# Fitting a helical minibinder to a DUF4440 domain

A tyrosine sits on a β-strand in the middle of this site, offering a binder both an aromatic ring and a hydroxyl group. Around it lie two arginines, a short helix, a proline-rich loop and, farther along, a tryptophan. The target is a DUF4440 domain-containing protein from Actinomycetes, possibly just one domain of it. Nobody has measured binding here: every structure and outcome is a computed prediction.

Target sequence: MPEVSTSDRAAVEAVVARFFAAFVSGPDAAERAADLRAVLLPQALVVRTAPADPAGPTTYDVEGFIAPRVALLASGTMTDFREWVVAGRTDLAGDIAQHWCTYAKSWHQDGAEVTGSGTKSIQLVRTADGWRISAVAWVDDPA

Starting binder: SSSDEDDEEERILKIMIRILRRALRRLRASPKSGSAPGRYAIQFIQFLIELLQNFLQAVRARKRQQ

This is the structural model for those sequences.
Amino acid sequence: MPEVSTSDRAAVEAVVARFFAAFVSGPDAAERAADLRAVLLPQALVVRTAPADPAGPTTYDVEGFIAPRVALLASGTMTDFREWVVAGRTDLAGDIAQHWCTYAKSWHQDGAEVTGSGTKSIQLVRTADGWRISAVAWVDDPA
Amino acid sequence: SSSDEDDEEERILKIMIRILRRALRRLRASPKSGSAPGRYAIQFIQFLIELLQNFLQAVRARKRQQ
């Protein structure tokens, strides 16, 4: 890809890392919500899928995604929450990028360590303010 | 808690998820689904389903670790 540079790939992957790092439990959760707002376009589309779910995919706008999750993460219900990329691939062409990754997450709840994993598809575009996420879709692996 | 209590919690969570899925289907089919209150209600129910699925995962993890 003749227009792709190492700096562009690194910038896209930094945006993705910032997105994943924003999901923390405890008193910092509300403060880290600013990171989510910074990396998402204001009109980004967020889609959760669950195979075999008769309700089909669920869609959120940015605040519908962020606000209730941040409230949960701040509530004390989950502790030591973290989510991270296990393996990913970034493809770029000009001002568009995609990041396809497997992720893992873990937290403590009700005396148990809980772990999860899944796959995220993340679309990004370059803007005057840098790279921003325009869409995220994900599926959690079955528990 | 006991394994009987964990089994009951799992059953209750599954029932709640089923009820919420039914509510979501009705909200999506409503003529008001595109309005601001309608969109908010749909997104909130979607999040509640996800939340209860996470709680179900936590119950299952507890049962495996006992």

The binder has 66 residues. Its first helix meets the target's Asp53–Pro57 loop, while its second runs past the target's Tyr60 toward Val114. All mutations are in the binder, and each variant is built on and compared with the baseline, meaning the best design so far.

## The second helix against Tyr60 and Arg48

Q43W is predicted to diminish binding sharply. The binder's Gln43 rests against the target's Tyr60 and hydrogen-bonds to the backbone of Asp61. With tryptophan there, the binder has no reliable placement. The rigid indole may be unable to copy what a slim, flexible amide does.

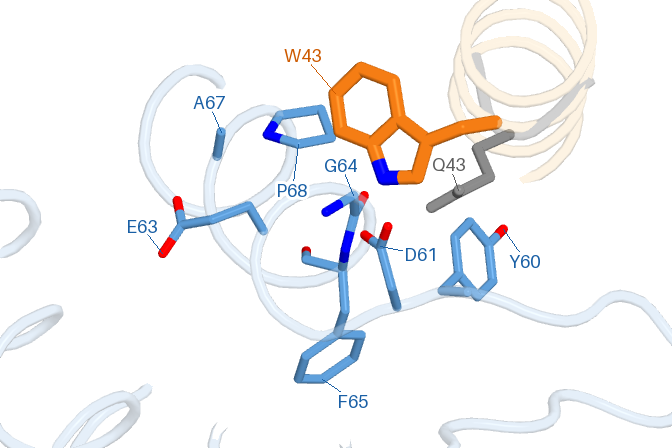
Q43W laid onto the earlier pose near target Tyr60 and Asp61, with the old side chain gray, the new one orange and target residues blue. Here and below, any dashes link polar atoms that lie close in one sampled model; the text counts only contacts that most of the models share.

With E50Y, the modelled interface deteriorates badly. The binder's Glu50 forms salt bridges with the target's Arg48 and Arg69, and the variant cannot be docked with confidence. The likely problem is putting a bulky neutral ring where a carboxylate balanced positive charges.

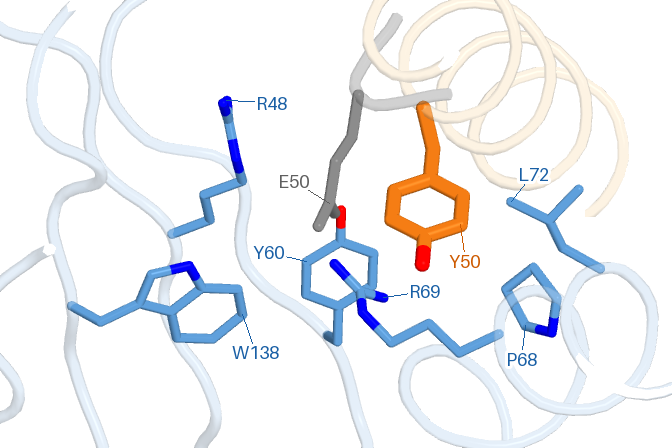
E50Y with target Arg48, Tyr60 and Arg69.

Q43L, L51F and A58F together rank far worse. Leucine cannot make the hydrogen bond of binder Gln43, and the phenylalanines add bulk where binder Leu51 meets target Leu72 and binder Ala58 meets target Gln109. No dependable pose emerges, and any of the three could be responsible.

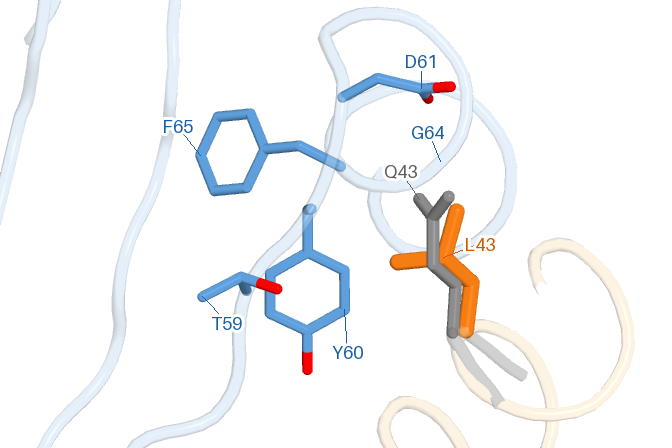
Q43L laid onto the earlier pose beside target Tyr60 and Asp61.

The variant carrying L24Y, F47V and F55Y is expected to be a much weaker binder. The binder's Phe47 lies against the target's Pro68, Arg69 and Leu72, a surface that valine would struggle to cover. However, binder Leu24 also grows beside the target's loop, and binder Phe55 gains a hydroxyl near target Thr77. The placement is too uncertain to separate these effects.

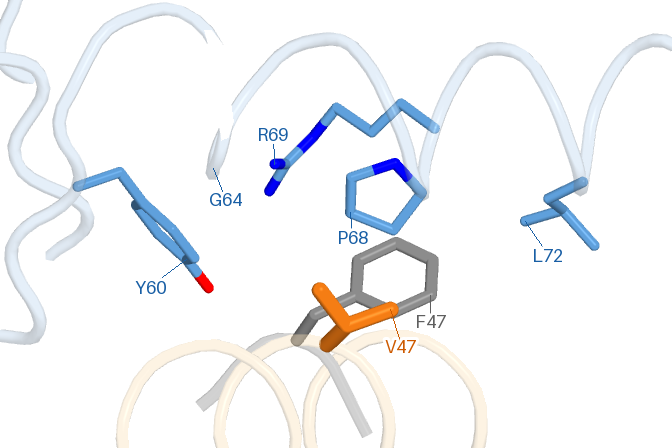
F47V laid onto the earlier pose among target Tyr60, Pro68, Arg69 and Leu72.

## Around Trp107 and along the Tyr60 strand

N54F is predicted to boost binding. The binder's Asn54 only grazes the target's Met78, Lys105 and Trp107, whereas phenylalanine settles against Leu72, Met78 and Trp107. A nonpolar ring plausibly suits this greasy patch better than a small amide. The gain comes even though binder Phe55 loses target Gln109 and binder Gln57 loses its hold on target Val114 and Thr115. This variant becomes the baseline.

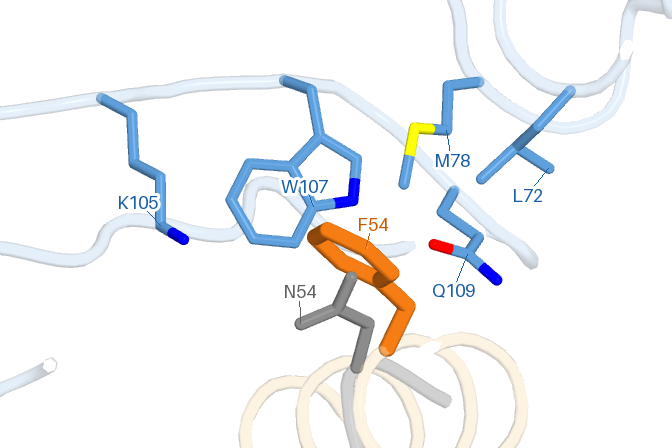
N54F with target Leu72, Met78 and Trp107.

Q46N ranks worse. The binder's Gln46 lies against the target's Thr58 and Tyr60, hydrogen-bonding to the Thr59 backbone and, through its own backbone, to Tyr60. Asparagine, one methylene shorter, packs and hydrogen-bonds only with Thr58. It seems to hold its amide in a less useful place.

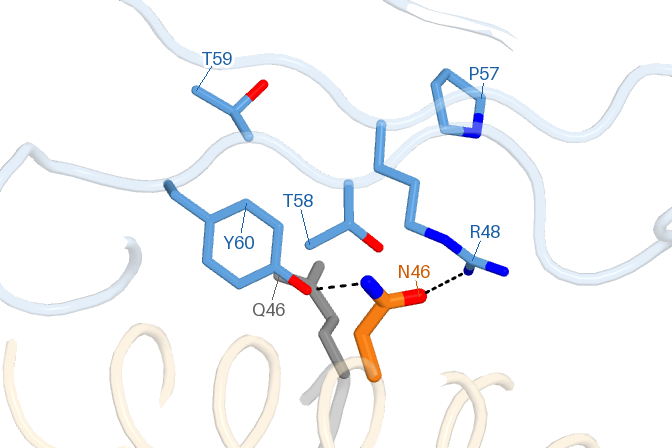
Q46N beside target Thr58, Thr59 and Tyr60.

## The Asp53–Pro57 loop and its surroundings

R25V leaves the ranking essentially unchanged. The binder's Arg25 has no stable partner on the target, while valine touches the target's Ala55. That small nonpolar contact apparently adds little, and the mutation is not kept.

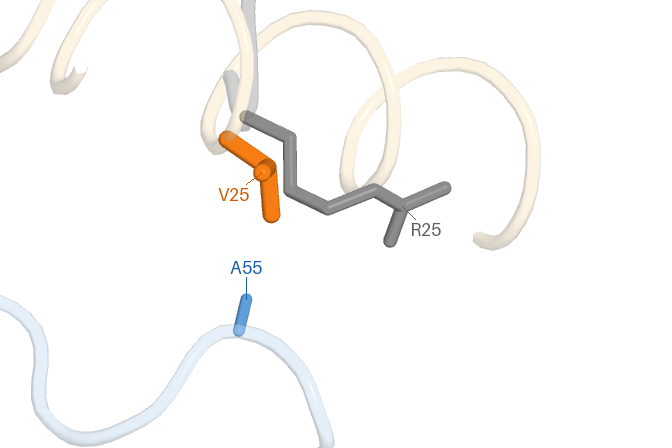
R25V next to target Ala55.

Q46L makes the modelled interface deteriorate severely. Leucine gives up the hydrogen bonds of binder Gln46 and lies against the target's Tyr60, Gly64 and Pro68, and the whole binder shifts. Binder Arg21 picks up contacts with target Ala55, Gly56 and Thr58, but binder Arg28 loses its hydrogen bonds to the loop. The branched side chain may fit only by displacing the binder.

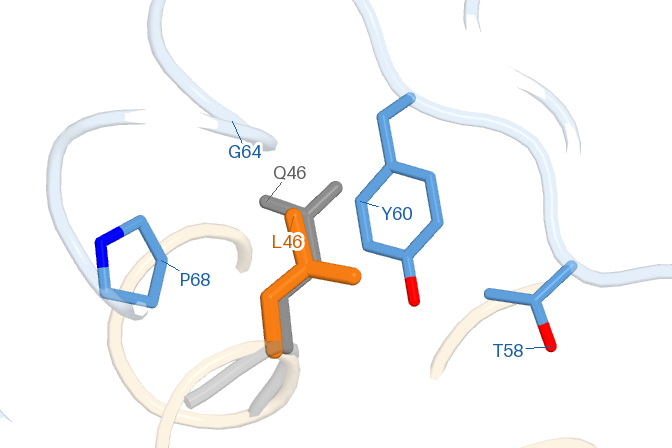
Q46L, with the old binder laid onto the new pose, near target Tyr60, Gly64 and Pro68.

R28L is expected to give a weaker binder. The binder's Arg28 hydrogen-bonds to the backbone of the target's Ala55 and Pro57, while leucine merely brushes Ala55. Although the loop's side chains here are nonpolar, its backbone carbonyls probably call for a long hydrogen-bond donor.

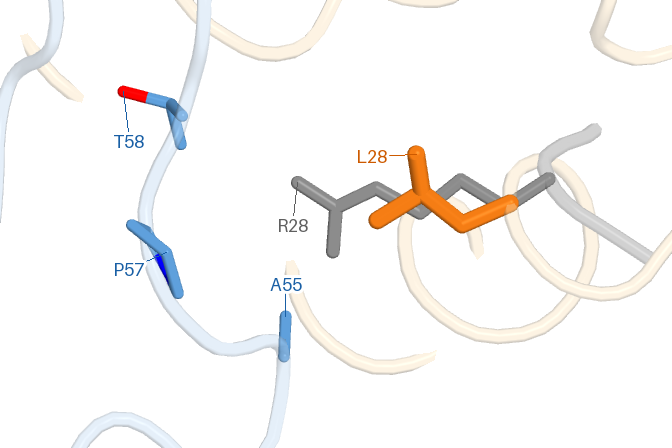
R28L facing target Ala55 and Pro57.

Combining R21L, F54V and Q65N is predicted to diminish binding. Binder Leu21 contacts the target's Pro54 and Ala55 but lacks arginine's salt bridge to Asp53. Binder Val54 keeps target Trp107 without reaching Leu72 or Met78, and binder Asn65 loses the hydrogen bond to the target's Glu113 backbone. The contacts that binder Phe55 and Gln57 gave up with N54F return, yet do not compensate. Shrinking position 54 is a reasonable suspect, though it is not isolated here.

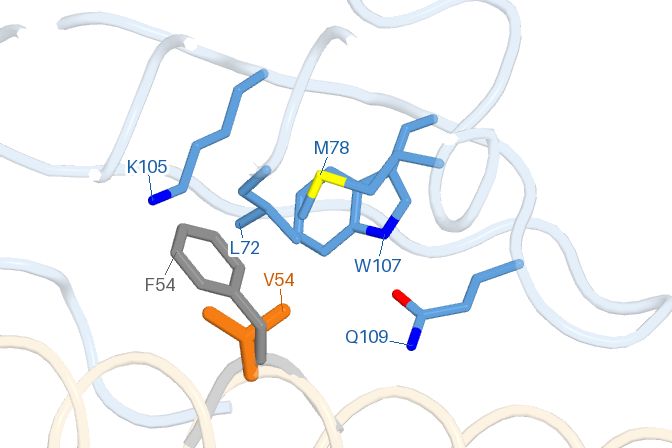
F54V with target Leu72, Met78 and Trp107.

## The binder's ends and the Val114 strand

S3K ranks about level with the baseline. Neither serine nor lysine at the binder's N-terminal end makes lasting contact with the target, so the added charge presumably faces solvent. Ser3 stays.

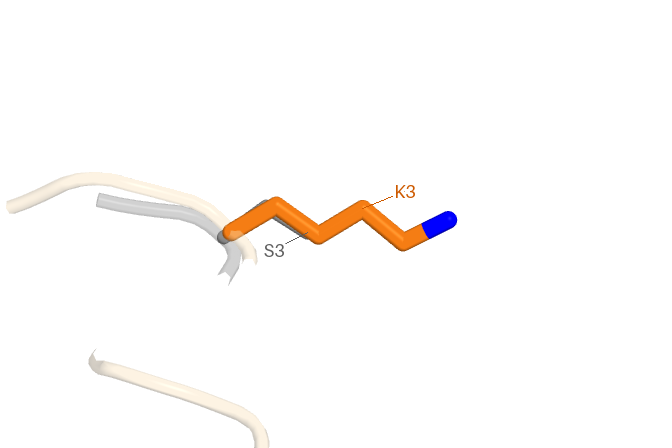
S3K, with no target residue close enough to be drawn.

L24E, A61L and R64K together rank far worse. The first places a charge where binder Leu24 skims target Ala55, the second enlarges binder Ala61 where it meets target Val114, and the third swaps basic residues at a position with no regular partner. The complex cannot be modelled reliably. Crowding at Val114 and an unwelcome carboxylate by the loop are both possible causes.

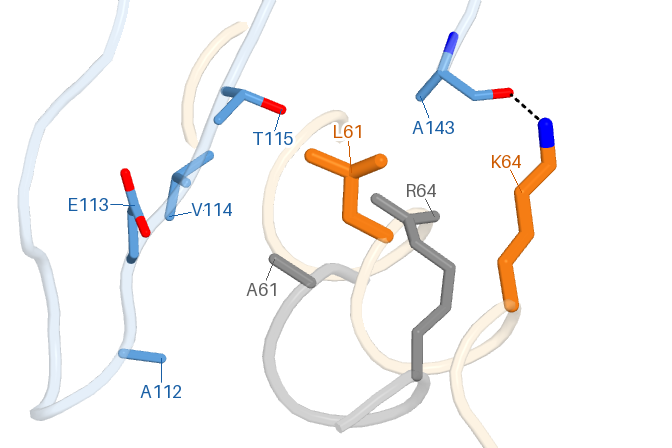
A61L and R64K near target Glu113, Val114 and Thr115.

With F47W, Q57I and A61W, the design is expected to be a far weaker binder. Tryptophans replace binder Phe47, already lodged against target Pro68, Arg69 and Leu72, and binder Ala61, beside target Val114. Isoleucine replaces binder Gln57, which only skirts target Trp107 and Val114. Again there is no trustworthy pose. Excess bulk is a plausible explanation, but it cannot be assigned to one position.

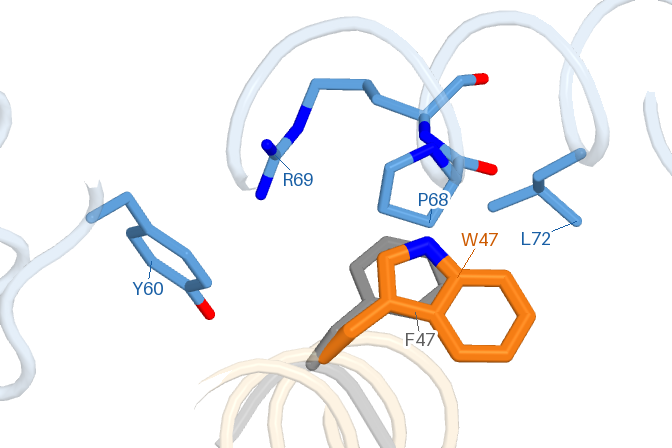
F47W laid onto the earlier pose among target Tyr60, Pro68, Arg69 and Leu72.

## The first helix and the flanks of the second

With R21Q, R28K and Q46G, the modelled interface improves. Binder Gln21 lies against the target's Asp53 and Pro54 without the former salt bridge, and binder Lys28 preserves the hydrogen bonds to the Ala55 and Pro57 backbone. Binder Gly46 hardly reaches target Thr58 and Tyr60, and binder Gln43 loses its bond to target Asp61. Meanwhile, binder Leu24 and Arg25 both come to rest on target Ala55.

Removing the side chain at 46 may let the binder sit closer to the loop, which would suggest that an ill-fitting side chain there costs more than having none. Still, the contacts do not clearly explain the gain, and no single mutation can take the credit. All three enter the baseline.

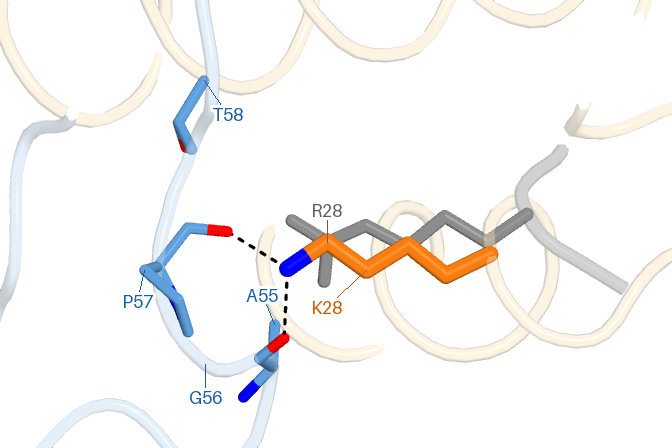
R28K facing target Ala55, Gly56 and Pro57.

E8A, L24A and F55K make no appreciable difference to predicted binding. Binder position 8 has no steady partner either way, Ala24 loosens contact with target Ala55, and Lys55 leaves target Thr77 to graze Gln109. The binder's Gly46 backbone and Glu50 gain hydrogen bonds to target Tyr60, while Glu50 loses its salt bridge to Arg48. These shifts may cancel out, and none of the mutations is retained.

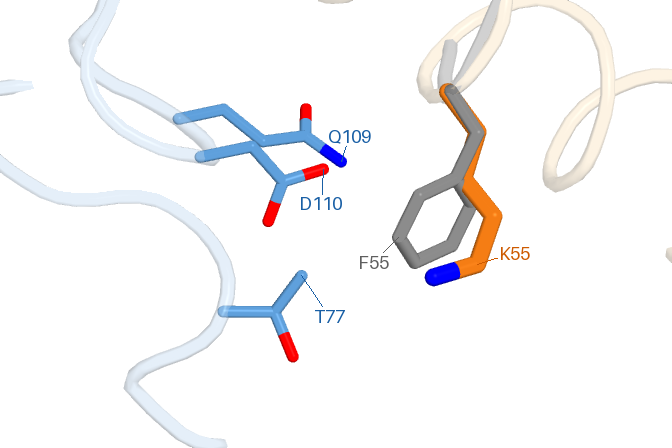
F55K near target Thr77, Gln109 and Asp110.

R25V, now on the newer baseline, again ranks about the same. Binder Arg25 already touches the target's Ala55, and valine adds Pro54. Extra nonpolar contact at this spot seems to matter little, so arginine remains.

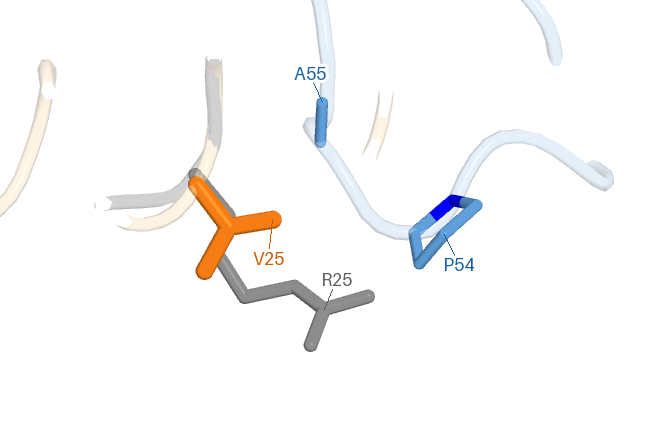
R25V next to target Pro54 and Ala55.

## The whole interface

The best design carries R21Q, R28K, Q46G and N54F. It ranks far better than the start, and its interface is predicted with confidence.

Final binder: SSSDEDDEEERILKIMIRILQRALRRLKASPKSGSAPGRYAIQFIGFLIELLQFFLQAVRARKRQQ

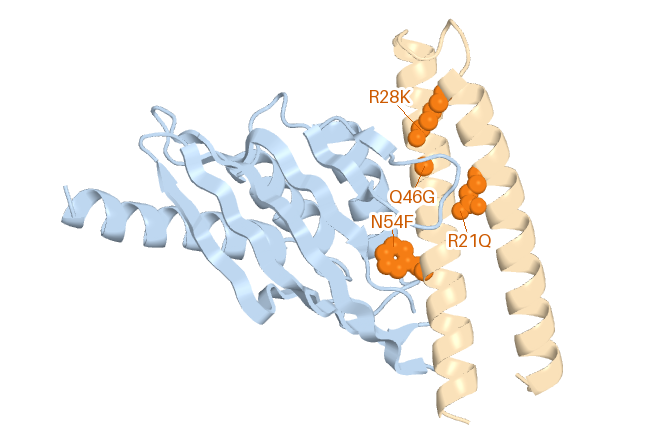
The final complex, with the target pale blue, the binder pale orange and the side chains that differ from the start as orange spheres.

The predictions favor a nonpolar core on the binder's second helix. Phe54, the only mutation to help by itself, covers the target's Leu72, Met78 and Trp107. Binder Phe47 and Leu51 share the target's Leu72, although changes to them were tried only in combinations.

Around that core, the models favor an acid at binder position 50 facing the target's arginines, glutamine at 43 beside target Tyr60, and a long donor, lysine or arginine, at 28 for the target's loop backbone. Position 46 accommodates glutamine, or glycine alongside Gln21 and Lys28. Binder positions 3 and 25 tolerate the swaps tried.

The predictions argue against tryptophan at binder position 43, tyrosine at 50, leucine at 28, and leucine or asparagine at 46. More tentatively, they favor keeping binder Ala58 and Ala61 small, since every combination that enlarged either one ranks far worse.